Nanobody recognition of a helical face on a PadR family regulator

The surface covered by the nanobody in these models lies mainly along a helix near the C-terminus of a PadR family transcriptional regulator from Chishiuella sp., with a nearby helix forming one edge. It mixes valine and leucine with polar side chains such as glutamine and glutamate.

Target sequence: MIDSQLYKGSLQPILLKLLQDNGKMYGYEMTQKIKLISNNQLEIKEGALYPALHKLEAQGIIEVEAEKIDGRIRKYYKLTEFGEKESVNRLQSIVNTLEQLQQLLQPQNI

Starting nanobody: QVQLQESGGGLVQAGGSLRLSCAASGYTAYLYKRGWYRQAPGKEREFVAAIGVSGITNYADSVKGRFTISRDNAKNTVYLQMNSLKPEDTAVYYCAALWVLRRTPDYWGQGTQVTVSS

Predicted structure:
Amino acid sequence: MIDSQLYKGSLQPILLKLLQDNGKMYGYEMTQKIKLISNNQLEIKEGALYPALHKLEAQGIIEVEAEKIDGRIRKYYKLTEFGEKESVNRLQSIVNTLEQLQQLLQPQNI
Amino acid sequence: QVQLQESGGGLVQAGGSLRLSCAASGYTAYLYKRGWYRQAPGKEREFVAAIGVSGITNYADSVKGRFTISRDNAKNTVYLQMNSLKPEDTAVYYCAALWVLRRTPDYWGQGTQVTVSS
């Protein structure tokens, strides 16, 4: 099980990547997709998920769209126009880090 | 979605040089590693060179010292400068885009023919 401390700094970029790839999503859908992609190693709890979504919404990066589904209100999250650009900036920083880590950690010729 | 278009292929004599270009379009294209692969008739497609978002480069052993990959982010274009060409370099050259940890490309160009005559 991956320690929740390890992924805290990456949660916002992960959510932005999901929305970039999938369009609008609701909260449970995001957690299930993350779990699937991580081979069940990363389970995002509501206590981490919704504060992160709220912060992104407060920054104007995502917006909420409410739909009535089977008599219930379901909140969908999607990138704003500003968020589409800002998500690229935030993702570029983590992609740079991953490339450098891959270079440092990959097997070296001996 | 990323779309890739190669240009610059052609016929050249052994010992000569060519410069391939790969223009990319799409909202997130510059988040991807960019690379070149090649395929000679009857052979498998093989890795040639790649350049990451950070500028880190990698080359196949067969082209080290002869080929140089570079990236112009302002034009969203990647170049492959091919020097000291050999008949063995004859192939269709494909540009590719790869997400940072992927082992196989997510997107491919249409390919451009490079022919090196002896």

Residues are numbered sequentially along each chain, without an antibody numbering scheme. The structures and binding effects are computed predictions, however plausible, and none has been measured. Each round alters the best design so far in its binding loops, CDR1 to CDR3, and is compared with it.

Round 1. Y27H/G52N/V100Y, one swap in each loop, is expected to hurt binding. Neither the starting nanobody nor this variant can be placed reliably on the target, so contacts cannot explain the result. The swaps are dropped.

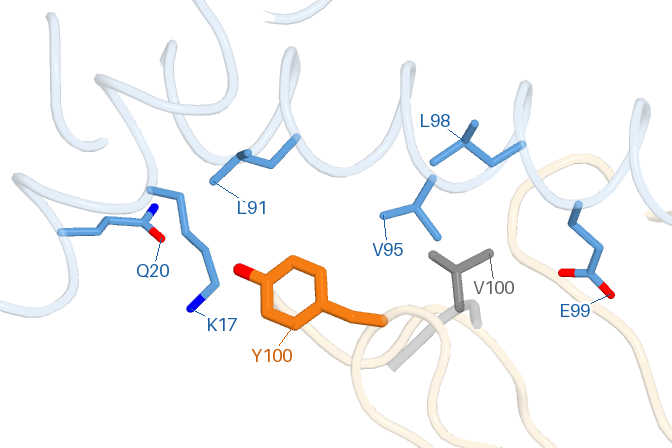
V100Y with target residues including L91, V95 and L98; in close-ups the old side chain is gray, the new one orange and the target's residues blue. In every panel, a dashed line is a polar contact in that particular model; the text follows the consensus of the predictions, so the two can differ.

Round 2. K33F/I56R/N58Y is also expected to hurt. It removes a positive charge from CDR1, adds one to CDR2 and introduces two aromatic rings. The binding geometry stays uncertain, and no single swap can be blamed.

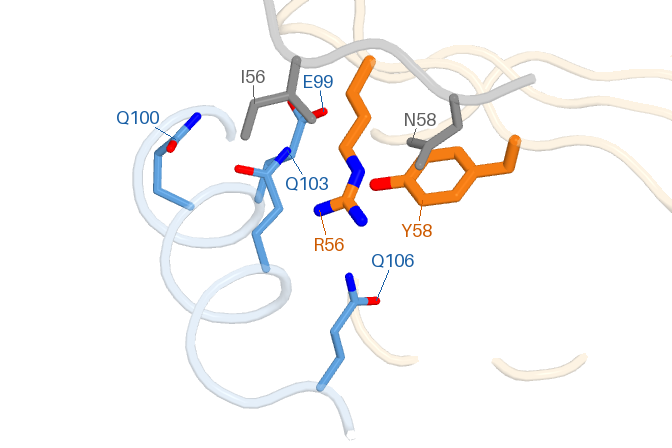
I56R/N58Y with target E99, Q100, Q103 and Q106.

Round 3. A lone swap in CDR2, S54W, is expected to hurt. A small hydroxyl side chain gives way to a bulky indole, but without a dependable model of the complex the cause is unclear.

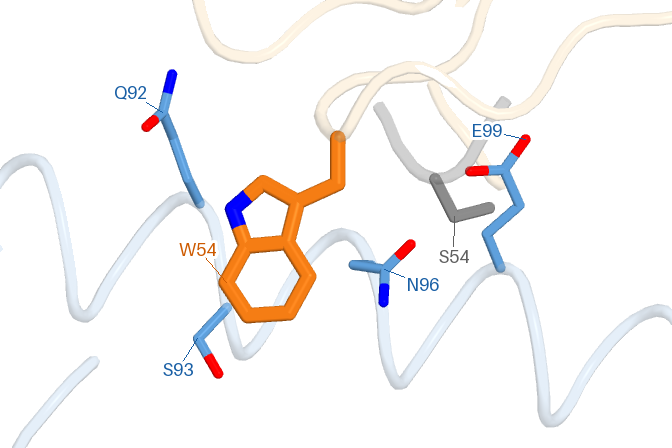
S54W with target Q92, S93, N96 and E99.

Round 4. I56L is expected to make little difference. It only moves the branch point of a hydrophobic CDR2 side chain, and the nanobody's placement remains unresolved. The starting sequence is still the best design so far.

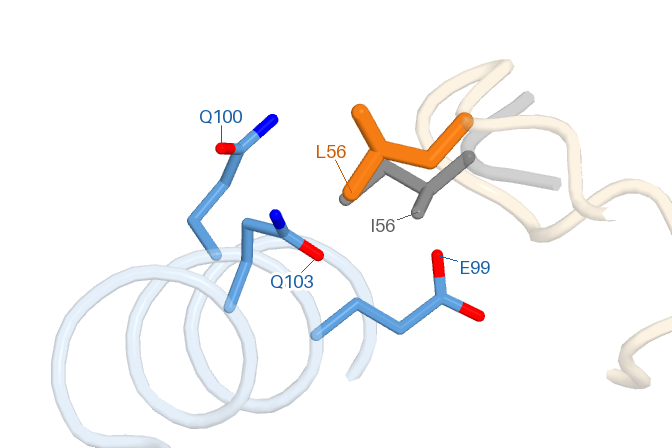
I56L with target E99, Q100 and Q103.

Round 5. Y27L, in CDR1, is expected to help and is carried forward. The nanobody now takes up a credible position, in which its L27 just grazes target V88. So light a contact hardly explains the gain, and the smaller side chain may act indirectly, through the way the loop settles.

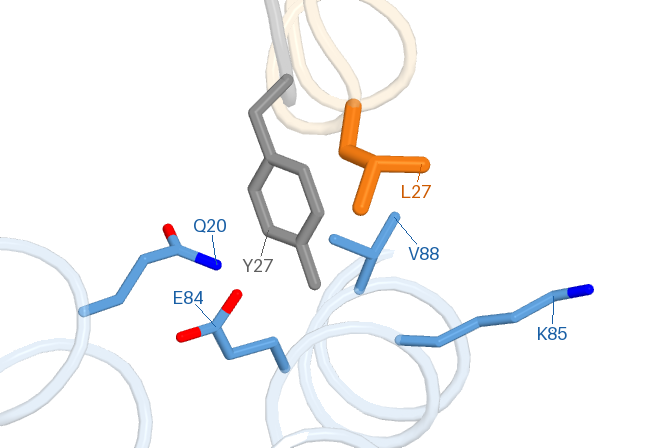
Y27L with target Q20, E84, K85 and V88.

Round 6. Y30I/V53Y/S54Q is expected to hurt severely. Beforehand, binder Y30 makes a backbone hydrogen bond with target Q92, binder V53 rests against target V95, and binder V53 and S54 both hydrogen-bond to target E99. Afterward, no reliable arrangement remains. The larger CDR2 side chains may crowd this close approach to the helix, though the three effects cannot be separated.

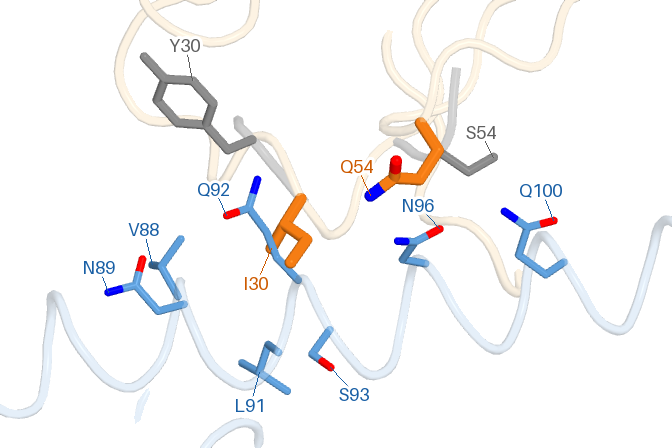
Y30I/S54Q, laid onto the earlier design's pose, with target residues including V88, Q92, N96 and Q100.

Round 7. With Y30L, the expectation is that the swap helps, and it is kept. The backbone hydrogen bond to target Q92 gives way to packing against target V88. Leucine and valine are both aliphatic, so burying them together plausibly repays the loss of a polar contact.

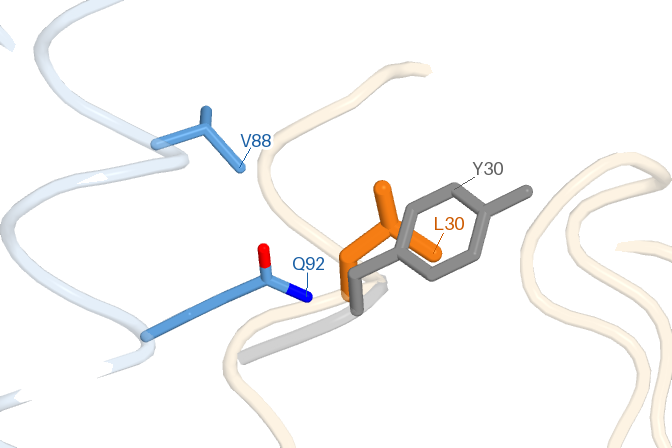
Y30L with target V88 and Q92.

Round 8. G52D, in CDR2, is expected to hurt badly. The glycine lies just within reach of target E99, and with aspartate there the nanobody loses its defined placement. Repulsion between two carboxylates is a likely contributor, as is the addition of a side chain where there may be little room.

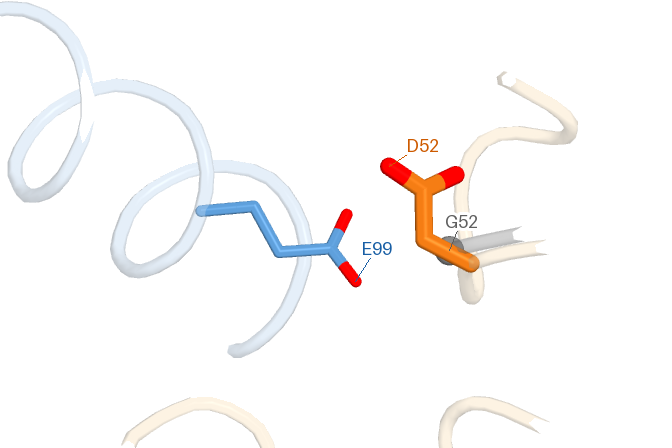
G52D with target E99.

Round 9. S54I is expected to leave binding about the same and is not adopted. Isoleucine gives up the serine's side-chain hydrogen bond to target E99, keeps the backbone one, and spreads across target N96, E99 and Q100. Binder V53 gains packing against target N96 and E99, while binder L30 trades its contact with target V88 for a backbone hydrogen bond to target Q92. Gains and losses appear to cancel.

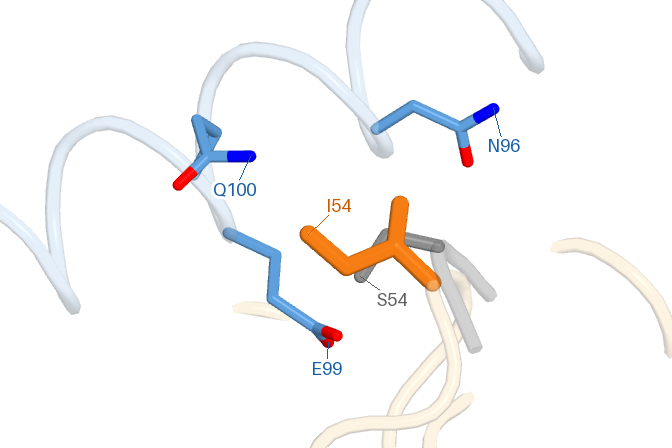
S54I with target N96, E99 and Q100.

Round 10. Together, L30K/S54I/I56F are expected to help, and all three enter the best design so far. Binder K30 lies against target V88 as the leucine does, presumably through its methylene chain. Binder I54 and V53 again broaden their packing. Where binder I56 reaches only target Q103, the phenylalanine covers target E99, Q100 and Q103, its flat ring being suited to the carbon stems of these polar residues. Since S54I alone is neutral, the benefit probably involves one or both of its partners.

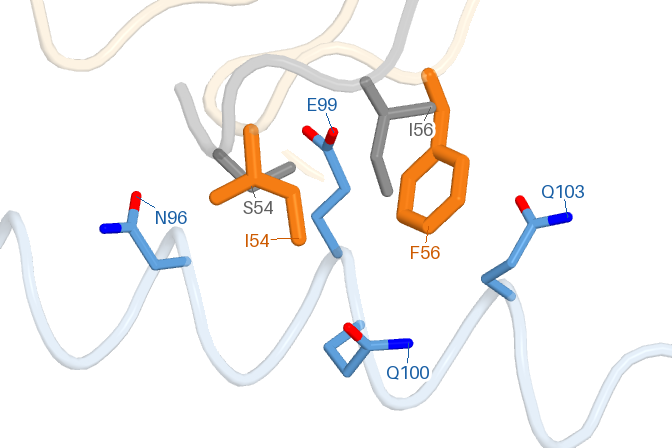
S54I/I56F with target N96, E99, Q100 and Q103.

Round 11. Little net change is expected from L27Y/K30R/F56I, which is set aside. The tyrosine adds target Q20 to the leucine's contacts with target E84 and V88. The arginine stays against target V88 and hydrogen-bonds to target N89 and Q92. In CDR2, however, the isoleucine lets go of target Q100, so a gain in one loop may be offset in the other.

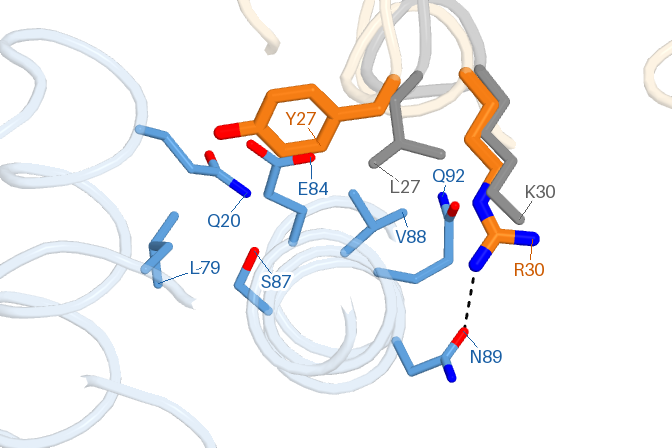
L27Y/K30R with target residues including Q20, E84, V88, N89 and Q92.

Round 12. T28N, in CDR1, is expected to hurt. The threonine sits against target Q20, whereas the asparagine only brushes target Q20 and V88. In this loop setting, the more polar side chain seems to surrender packing without earning a hydrogen bond.

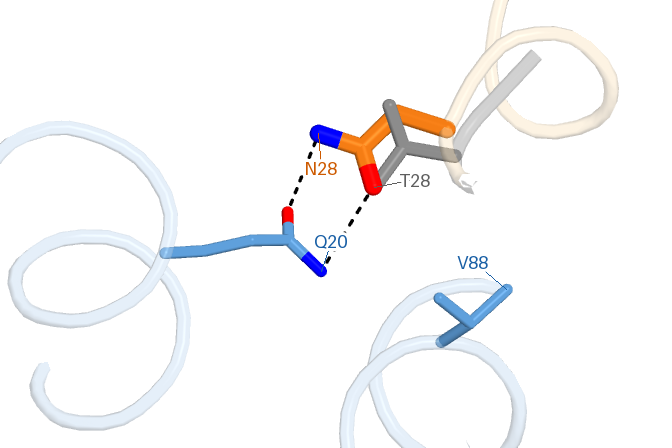
T28N with target Q20 and V88.

Round 13. L27R/L31Y/V100L is expected to hurt greatly. All three outgoing residues lie on the main helix: binder L27 against target E84 and V88, binder L31 against target V88, L91 and Q92, and binder V100, in CDR3, against target V95, L98 and E99. The variant has no trustworthy placement. Larger side chains may fit this largely hydrophobic strip poorly, but the responsible swap is not isolated.

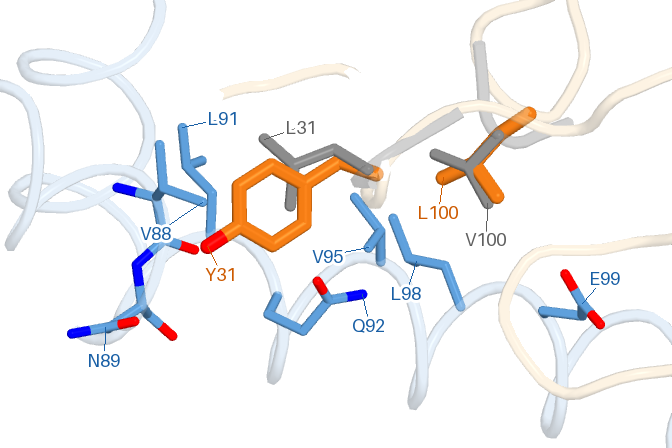
L31Y/V100L, laid onto the earlier design's pose, with target residues including V88, L91, V95 and L98.

Round 14. The CDR1 combination L27Y/T28N/K33F is expected to help and is carried forward. Binder Y27 reaches target Q20 as well as E84 and V88, and binder N28 now both packs against and hydrogen-bonds to target Q20. Binder F33 settles on target E99, which the lysine scarcely meets. Binder F56 gains a backbone hydrogen bond to that glutamate, while binder V53 stops packing against it. Because T28N alone is unfavorable, its neighbors may position the amide better here, although no swap can claim the gain alone.

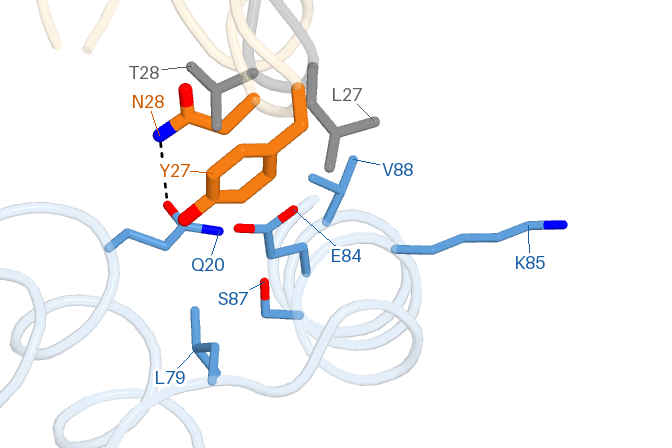
L27Y/T28N with target residues including Q20, E84 and V88.

Round 15. N28T/I54S/F56I restores three starting residues and is expected to hurt sharply. It removes the amide that bonds to target Q20 and shrinks the two side chains covering target N96, E99, Q100 and Q103, and the complex is no longer well defined. Earlier designs are placed credibly with these same three residues, so their effect probably depends on the rest of CDR1.

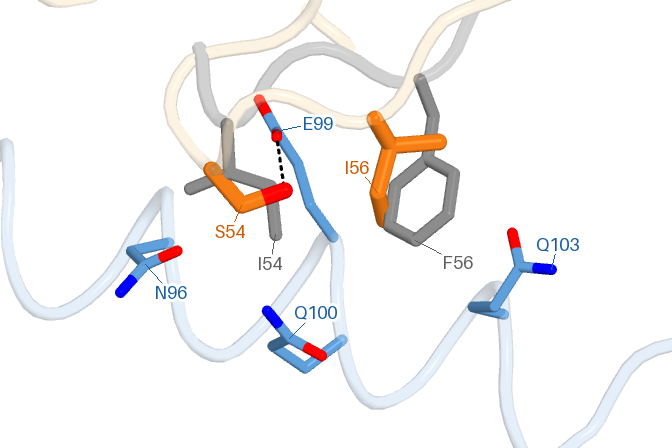
I54S/F56I with target N96, E99, Q100 and Q103.

Round 16. G52A adds a single methyl group and is expected to hurt. Like glycine, alanine makes only glancing contact with target E99, but its neighbors' contacts shift. That glutamate loses its packing with binder F33 and its backbone hydrogen bond with binder F56, and binder V53 packs against it in place of target N96. Along with the aspartate result, this suggests a need for glycine's small size or backbone freedom.

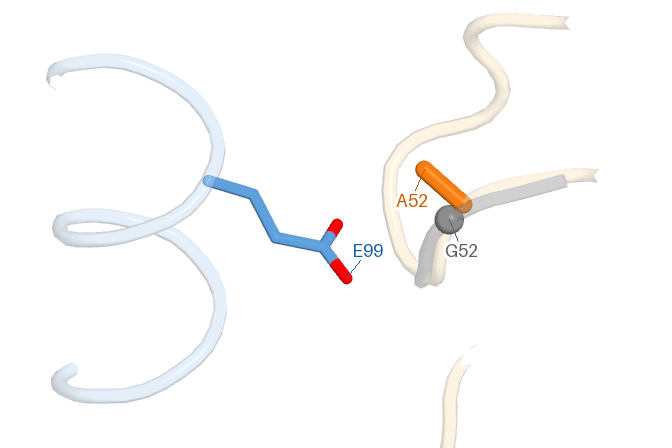
G52A with target E99.

Round 17. F33Y/I54V/F56R is expected to hurt and is dropped. The tyrosine preserves packing against target E99, but the shorter valine loses target Q100. The arginine retains only the backbone hydrogen bond to target E99, with none of the ring's packing and no salt bridge. New contacts from binder Y27 to target L79 and from binder V53 to target E99 apparently fail to compensate.

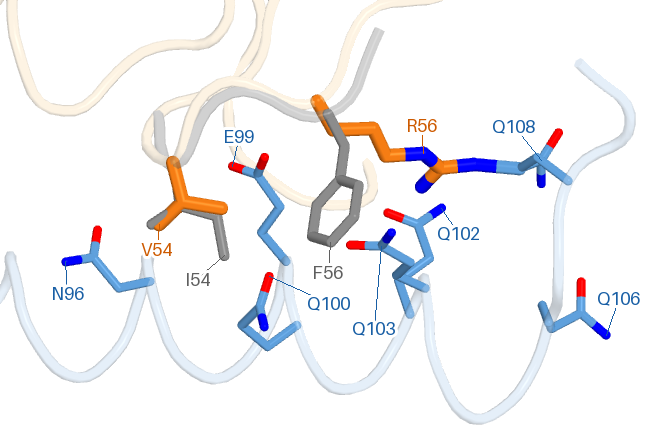
I54V/F56R with target residues including N96, E99, Q100 and Q103.

The best design overall comes from round 14 and differs from the start by T28N/Y30K/K33F/S54I/I56F. It is predicted to bind far better than the starting nanobody, with moderate confidence in the modelled interface.

Final nanobody: QVQLQESGGGLVQAGGSLRLSCAASGYNAKLYFRGWYRQAPGKEREFVAAIGVIGFTNYADSVKGRFTISRDNAKNTVYLQMNSLKPEDTAVYYCAALWVLRRTPDYWGQGTQVTVSS

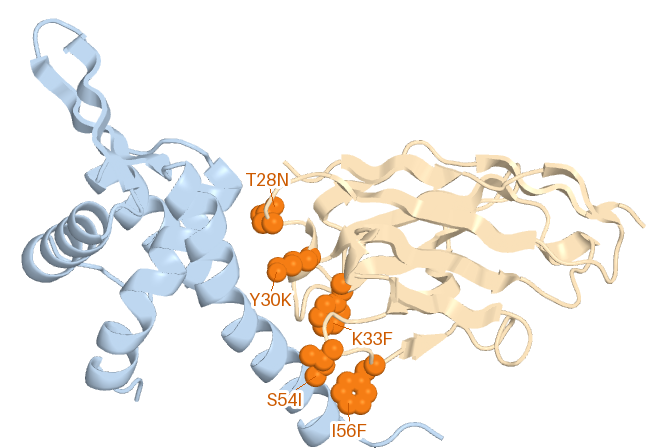
The whole final complex, with the target pale blue, the binder pale orange and the side chains that differ from the start as orange spheres.

The predictions favor a binder that lays nonpolar side chains along the target's main helix and secures them with a few hydrogen bonds. In CDR1, they favor leucine at 31 against target V88, L91 and Q92, and a side chain with an aliphatic stretch, such as leucine or lysine, at 30 against target V88. Binder Y27 and N28 at target Q20 are favored as a set with F33 at target E99. In CDR3, binder V100 covers target V95 and L98. Binder W99 meets target K17 and V95, and binder L101 meets target Q102, though neither is tested by a swap.

In CDR2, the predictions favor glycine at 52, followed by hydrophobic V53, I54 and F56, which cover the helix from target V95 to Q103 and all make backbone hydrogen bonds with target E99. They argue against a side chain at binder position 52, especially an acidic one. Less certainly, since the evidence comes from combined swaps, they also argue against arginine at 56, trimming 54 and 56 together, and extra bulk at binder positions 31, 53 and 100.